# Antibody substitutions against an ArsR-type helix-turn-helix protein

The target is a bacterial protein containing an ArsR-type helix-turn-helix domain, and the binder is an antibody Fv.

Target sequence: MSLPHPNLDQISLANVLSVLGDQTRLAIVGYLACNEGLAVSCGQFSEFGSKTNLSYHLAKLREAGITHTEVAGTSRLISLRRADLDSRFPGLLDSIITAAQELPALERLRDEA

Starting heavy and light chains: VH: QVQLQESGPGLVKPSETLSLTCTVSGFSMRNTSIHWVRQAPGKGLEWLGVINPEDLTSYNTPFTSRLTISVDTSKNQFSLKLSSVTAADTAVYYCARGFQRGFDHWGQGTLVTVSS VL: EIVLTQSPDFQSVTPKEKVTITCRASQSVFRYLHWYQQKPDQSPKLLIKHASTLESGIPSRFSGSGSGTDFTLTINSLEAEDAATYYCQQSGSSLRTFGQGTKLEIK

Computed backbone of the complex, before any changes:
Amino acid sequence: MSLPHPNLDQISLANVLSVLGDQTRLAIVGYLACNEGLAVSCGQFSEFGSKTNLSYHLAKLREAGITHTEVAGTSRLISLRRADLDSRFPGLLDSIITAAQELPALERLRDEA
Amino acid sequence: QVQLQESGPGLVKPSETLSLTCTVSGFSMRNTSIHWVRQAPGKGLEWLGVINPEDLTSYNTPFTSRLTISVDTSKNQFSLKLSSVTAADTAVYYCARGFQRGFDHWGQGTLVTVSS
Amino acid sequence: EIVLTQSPDFQSVTPKEKVTITCRASQSVFRYLHWYQQKPDQSPKLLIKHASTLESGIPSRFSGSGSGTDFTLTINSLEAEDAATYYCQQSGSSLRTFGQGTKLEIK
Repeated sequence: MSLPHPNLDQISLANVLSVLGDQTRLAIVGYLACNEGLAVSCGQFSEFGSKTNLSYHLAKLREAGITHTEVAGTSRLISLRRADLDSRFPGLLDSIITAAQELPALERLRDEA
Repeated sequence: QVQLQESGPGLVKPSETLSLTCTVSGFSMRNTSIHWVRQAPGKGLEWLGVINPEDLTSYNTPFTSRLTISVDTSKNQFSLKLSSVTAADTAVYYCARGFQRGFDHWGQGTLVTVSS
Repeated sequence: EIVLTQSPDFQSVTPKEKVTITCRASQSVFRYLHWYQQKPDQSPKLLIKHASTLESGIPSRFSGSGSGTDFTLTINSLEAEDAATYYCQQSGSSLRTFGQGTKLEIK
């Protein structure tokens, strides 16, 4: 089964910026940017918050067209919709990722053991 | 400042296991992936695989049966093991940081010679 | 596997001239094609990412273009220090590959 994703033409700039205006979602996007090409499951984000809160954030990213969620058996694999975002908004994703990598808040969002 | 440094023995006997480490500093471990790339003397670059700090890996197809990449986050170290080596595995081995789909920082490389 | 074929394999060039190196992919990699410079006994250095984006600190005489399967690295007004081997690398798929390399020498 698959989850709903917006078509390329349904991805709006205002919505993308609104959804990325959140420290947790910026951290998730930054993590995905460092792990492109890996099969990242939702379990890999456990340091970003509770399971309930994380599920909400992943849904917001998916519904905005920032991420793709692939259902693979009992796992959900998360990836950036980089090609779509680069096509719609050239340079936007990488500018945000670069800026987010320098933010101290990204490191404060992870749960401490 | 972002730094990556490979280390390991320079000489390995045929049929044995090649073992290398990559020590990293100057960036957050949790927002990184490390790629391994090698270069036989006088030849081009060959991508071997990638790992992140949560032990997710992906290997280049020819190496799936012989290659193991691992991480020890407590030591800021990534490791590579290549089993059953032959002379064809003689190369300079690099670790490199993946960022925005490119390799933006590279270690200095370490030469491994496979010889009896 | 996506095969990258560079052209030429080798080129002897005169300083201040324009140099063009091409990279052809066996299937589309969109714009996820990167260029590296490697001088003798040195690690590769990222010059250009995503076909045309110049890395910080890289001289503006370097530029890249292309998308899909055909890509070009251009050096406008070659400098002596640009003598090196140049590699393209694709990340359009999870299995990264490099071109065979193009060696530039100064006449």

The site combines a target loop, N35 to A39, with helical surfaces bearing Y31, C34, Q44 and E47, several residues between R82 and Q101, and R110. Numbering runs sequentially along each chain, without an antibody numbering scheme. All structures here are computed, so every effect on binding is a prediction rather than a measurement. Each mutant is compared with the baseline, the best design so far.

## Heavy F99->H

Heavy F99, in CDR-H3, rests against target I97 and Q101. Histidine weakens the modelled interaction, so phenylalanine stays. The mutant cannot be placed reliably, but a smaller, more polar ring probably suits I97 less well.

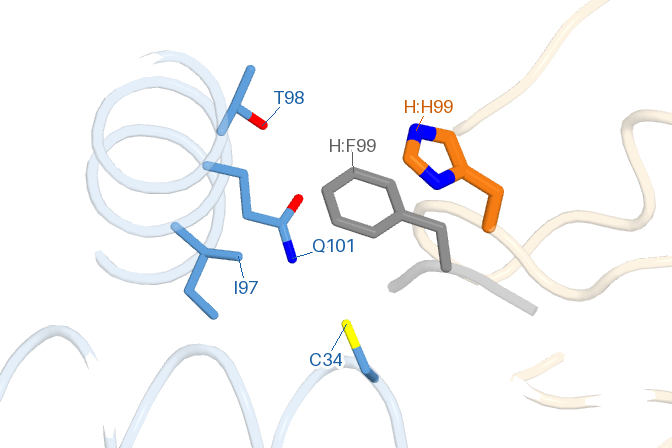
Heavy F99->H is shown with the old side chain gray, the new one orange, and target C34, I97, T98 and Q101 blue. In every panel, a dashed line is a polar contact in that particular model; the text follows the consensus of the predictions, so the two can differ.

## Heavy L56->H

In CDR-H2, heavy L56 lies against target L38, V40 and Q44. The modelled interaction gets weaker with histidine, and the baseline stands. No dependable pose emerges, though a polar ring may fit this largely aliphatic patch poorly.

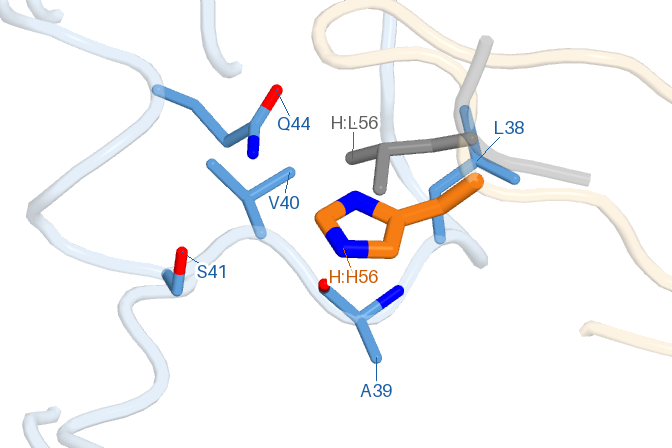
Heavy L56->H is laid onto the earlier pose, near target L38, V40 and Q44.

## Heavy L56->I

Isoleucine replaces the same leucine beside target L38, V40 and Q44. The result is a weaker modelled interaction, so leucine remains. The pose is uncertain, but because these side chains are hydrophobic isomers, shape probably matters: isoleucine branches closer to the backbone.

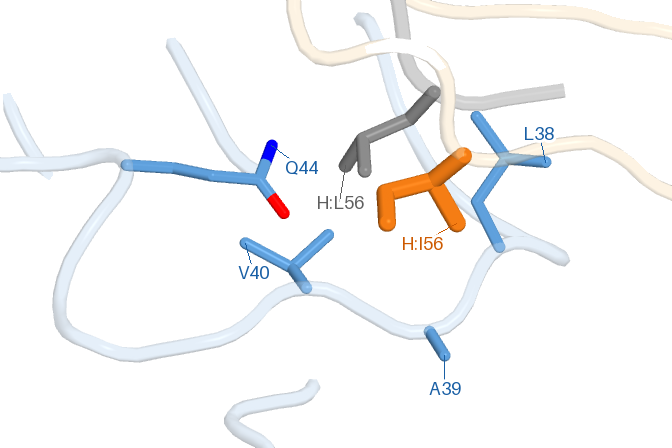
Heavy L56->I appears beside target L38, A39, V40 and Q44.

## Heavy G102->Y

Heavy G102, in CDR-H3, has no consistent contact with the target. Tyrosine makes the modelled interaction much stronger and joins the baseline.

The new ring makes no lasting target contact either. However, heavy Q100 trades its packing against target D94 for packing and a hydrogen bond with target R82, while light R31 gains a salt bridge to target D94. Tyrosine may act indirectly, bracing a loop that glycine leaves flexible.

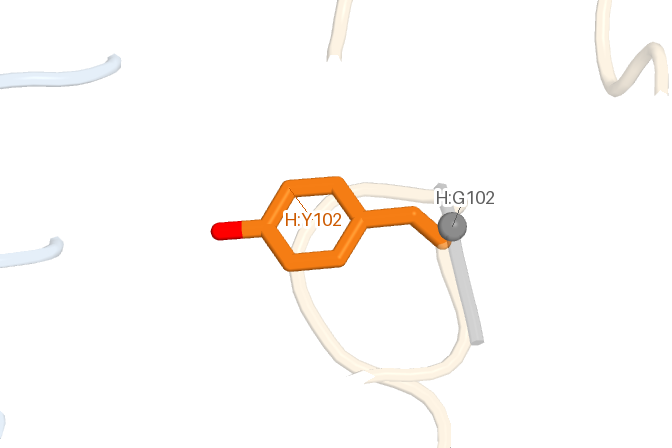
Heavy G102->Y is shown with no target residue near enough to draw.

## Heavy F99->V and light R96->A

Heavy F99 now sits against target C34, I97 and Q101, and light R96 hydrogen-bonds to the backbone of target E36. With valine and alanine, the modelled interaction becomes much weaker, and neither is kept.

Both positions lose their contacts, and heavy S33, V50 and Q100 lose interactions with target C34, L38 and A33, respectively. Light F30 and Y32 gain some contacts without making up the difference. The shorter side chains probably cannot reach their partners, though their separate costs are unknown.

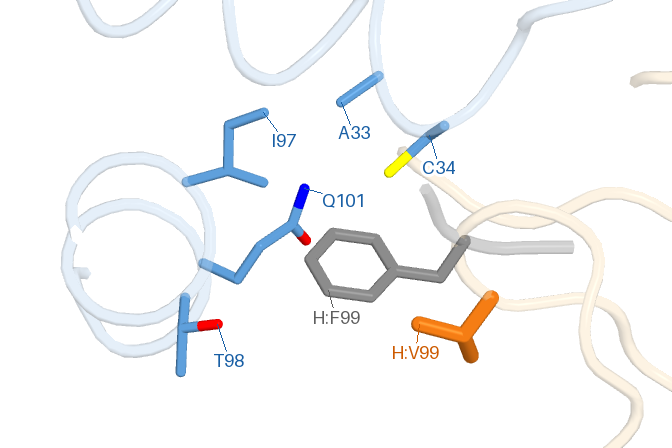
Heavy F99->V is shown among target A33, C34, I97, T98 and Q101.

## Heavy T32->L

Heavy T32, in CDR-H1, only grazes target C34 and N35. The modelled interaction strengthens with leucine, which is carried forward. Its own contact remains marginal, but heavy R97 gains a hydrogen bond to target Q101. The larger side chain may adjust how the binder's loops sit together.

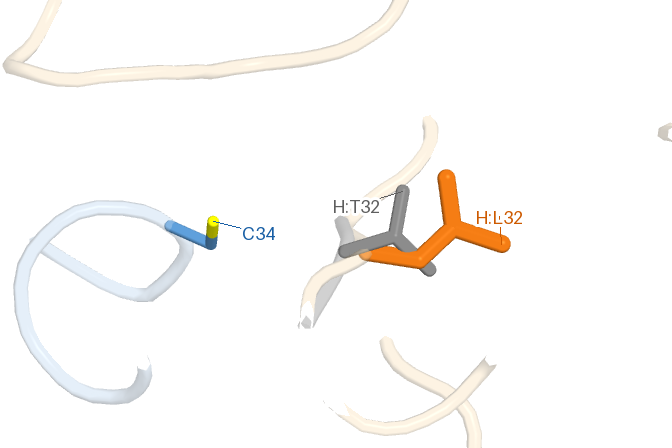
Heavy T32->L appears next to target C34.

## Heavy G98->I and F99->I

Heavy G98 brushes target C34, while heavy F99 covers target C34, I97 and Q101. Isoleucine at both positions greatly weakens the modelled interaction, and the pair is dropped.

Neither isoleucine holds a target contact. The binder shifts, losing the heavy R97 bond to target Q101 and the heavy Q100 backbone bond to target A33. Adjacent branched residues may distort the loop, or losing the ring may be enough.

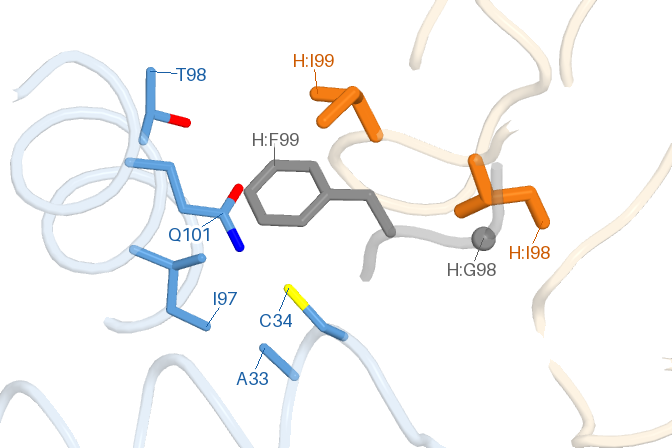
Heavy G98->I and F99->I are shown with target A33, C34, I97 and Q101.

## Heavy L56->T

Threonine, smaller and polar, replaces the leucine contacting target L38, V40 and Q44. The modelled interaction is far weaker, leaving the baseline unchanged. The binder adopts a different pose, with heavy T56 just skimming target S41 and G43. In this background, leucine's packing apparently helps hold CDR-H2 in place.

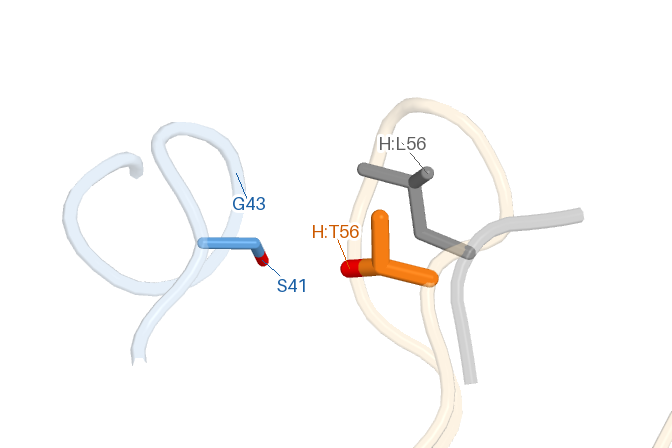
Heavy L56->T is shown near target S41 and G43, with the old binder laid onto the new pose.

## Heavy S58->K

Heavy S58 makes glancing contact with target L38. Lysine weakens the modelled interaction sharply and is not retained. A long, charged side chain might crowd this hydrophobic spot, but there is no trustworthy pose to confirm it.

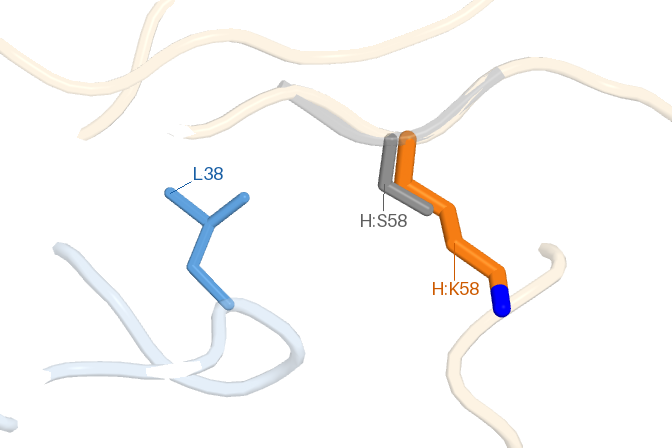
Heavy S58->K is laid onto the earlier pose beside target L38.

## Heavy P53->H and L56->T

Heavy P53 has no persistent target contact, whereas heavy L56 meets target L38, V40 and Q44. Together, histidine and threonine give a stronger modelled interaction, and both enter the baseline.

Heavy H53 lies against target Y31. Heavy T56 keeps contact with target L38 and hydrogen-bonds to target Q44, which also gains a bond from heavy N52. Hydrogen bonds from heavy E54 to target Y31 and heavy Q100 to the target D94 backbone disappear. Since threonine alone fares badly on the same baseline, histidine probably supports a pose in which the hydroxyl is useful. Histidine alone is untested.

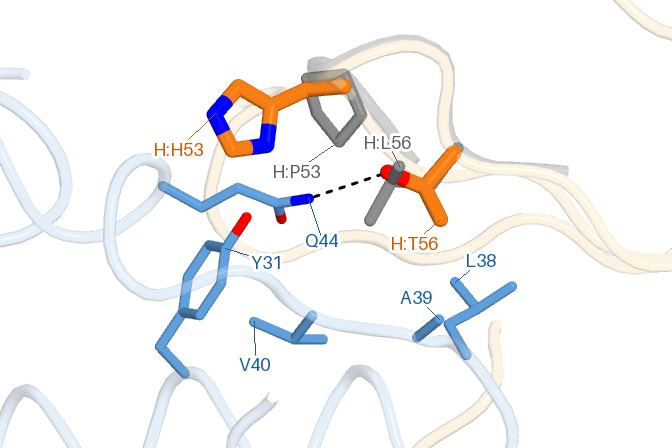
Heavy P53->H and L56->T appear with target Y31, L38, V40 and Q44.

## Heavy F27->I and light R31->Y

Heavy F27 only just reaches target Q101, and light R31 forms salt bridges with target D86 and D94. After both substitutions, the modelled interaction is about as strong as before, so the baseline stays.

Neither new residue engages the target steadily, but light F30 settles against target A83, D86 and S87. That packing may offset the lost salt bridges.

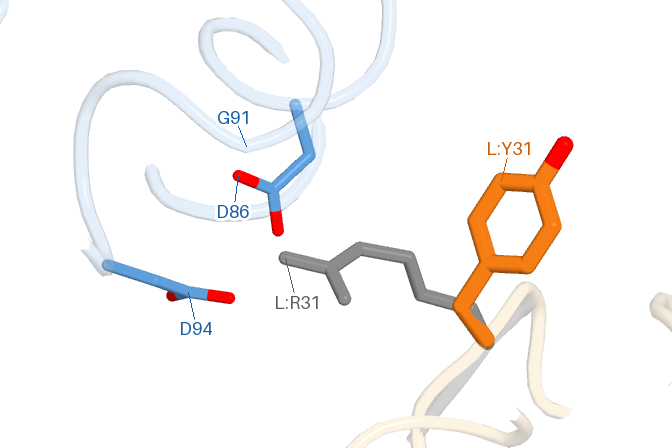
Light R31->Y is shown with target D86, G91 and D94.

## Heavy R30->I and light S94->Q

Heavy R30 forms a salt bridge with target E47, while light S94 rests on target G37. Isoleucine and glutamine leave the modelled interaction essentially unchanged and are not adopted.

Heavy I30 nestles against target Y31, E47 and F48, light Q94 still meets target G37, and heavy H53 gains a hydrogen bond to target Y31. These contacts plausibly compensate for the missing charge pair.

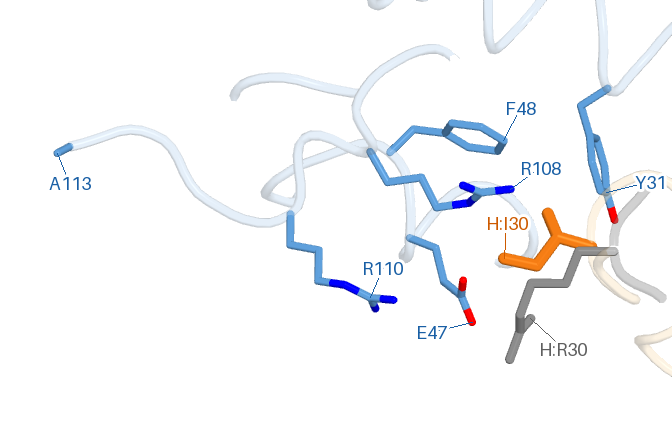
Heavy R30->I appears among target Y31, E47, F48 and R110.

## Heavy Q100->N and R101->N

Heavy Q100 hydrogen-bonds to target R82, T98 and the A33 backbone, and lies against R82 and I97. Heavy R101 contacts target R82 and forms a salt bridge with target E36. Two asparagines make the modelled interaction much weaker, and both are discarded.

Heavy N100 keeps the A33 and R82 bonds but loses the T98 bond and the packing. Heavy N101 still contacts E36, with a hydrogen bond replacing the salt bridge. Shorter reach, lost charge or both could be responsible.

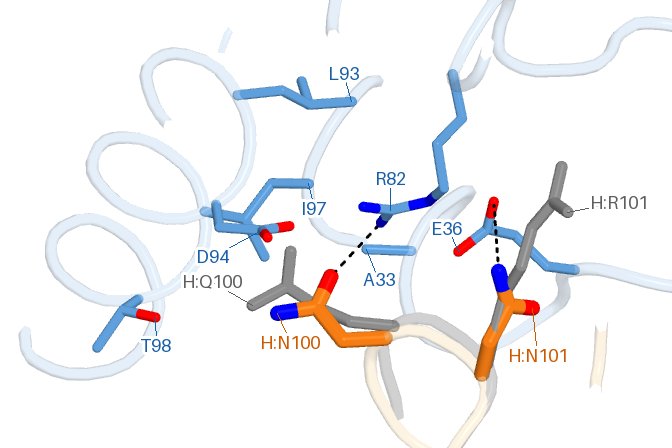
Heavy Q100->N and R101->N are shown with target A33, E36, R82, I97 and T98.

## Heavy E54->D

Heavy E54 leans against target Q44. With aspartate, the modelled interaction gets far weaker, so glutamate stays. The binder takes a different pose, in which heavy D54 hydrogen-bonds to the target G43 backbone. Charge is conserved, which points to side-chain length as the likely cause.

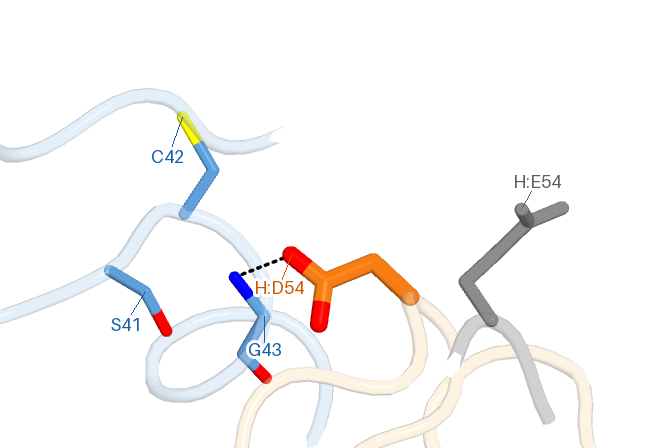
Heavy E54->D appears near target S41, C42 and G43, with the old binder laid onto the new pose.

## Heavy G98->A

Heavy G98 lightly touches target C34. Alanine makes little difference to the modelled interaction, and glycine is retained. The contact stays slight, while heavy Q100 regains its bond to the target D94 backbone. There seems to be room for a methyl group here.

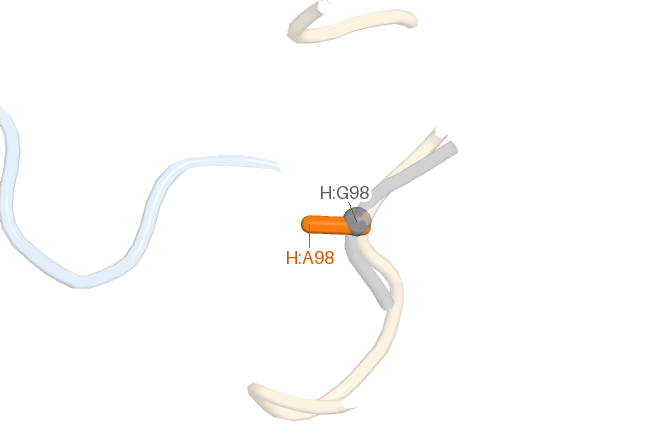
Heavy G98->A is shown with no target residue within drawing range.

## The best design and what the target wants

The best design carries heavy T32->L, P53->H, L56->T and G102->Y. Its modelled interaction is much stronger than the starting design's, and its interface is confidently predicted.

Final heavy and light chains: VH: QVQLQESGPGLVKPSETLSLTCTVSGFSMRNLSIHWVRQAPGKGLEWLGVINHEDTTSYNTPFTSRLTISVDTSKNQFSLKLSSVTAADTAVYYCARGFQRYFDHWGQGTLVTVSS VL: EIVLTQSPDFQSVTPKEKVTITCRASQSVFRYLHWYQQKPDQSPKLLIKHASTLESGIPSRFSGSGSGTDFTLTINSLEAEDAATYYCQQSGSSLRTFGQGTKLEIK

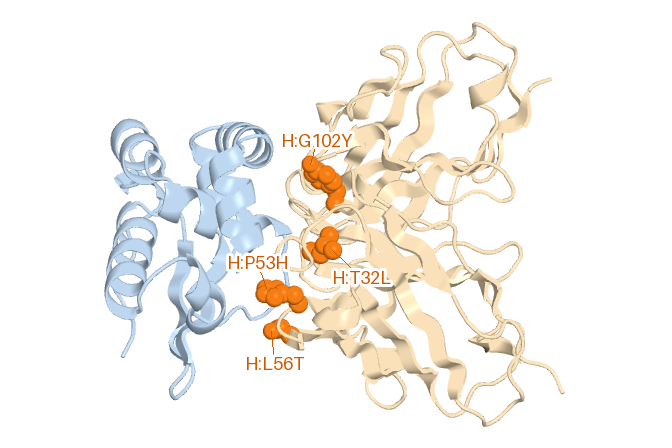
The final complex shows the target in pale blue, the binder in pale orange, and side chains changed from the start as orange spheres.

In CDR-H3, the predictions favor phenylalanine at heavy 99 against target C34, I97 and Q101, followed by the long polar pair Q100 and R101, reaching target R82, T98 and E36. They also favor tyrosine at heavy 102 and leucine at heavy 32, probably as indirect support.

In CDR-H2, they favor heavy H53 against target Y31 together with T56 at target L38 and Q44, and glutamate's length at heavy 54. Without that histidine, leucine is the best residue tried at heavy 56.

The light chain supplies hydrogen bonds, from Y32 to target R82, A83 and D86, and from R96 to the target E36 backbone. The salt bridges of heavy R30 and light R31 appear exchangeable for packing, at least in the pairs tried.

The predictions argue against histidine at heavy 99, lysine at heavy 58, aspartate at heavy 54 and threonine alone at heavy 56. They also disfavor combinations that remove the heavy F99 ring or shorten heavy Q100 and R101, and a small residue remains the safer choice at heavy 98.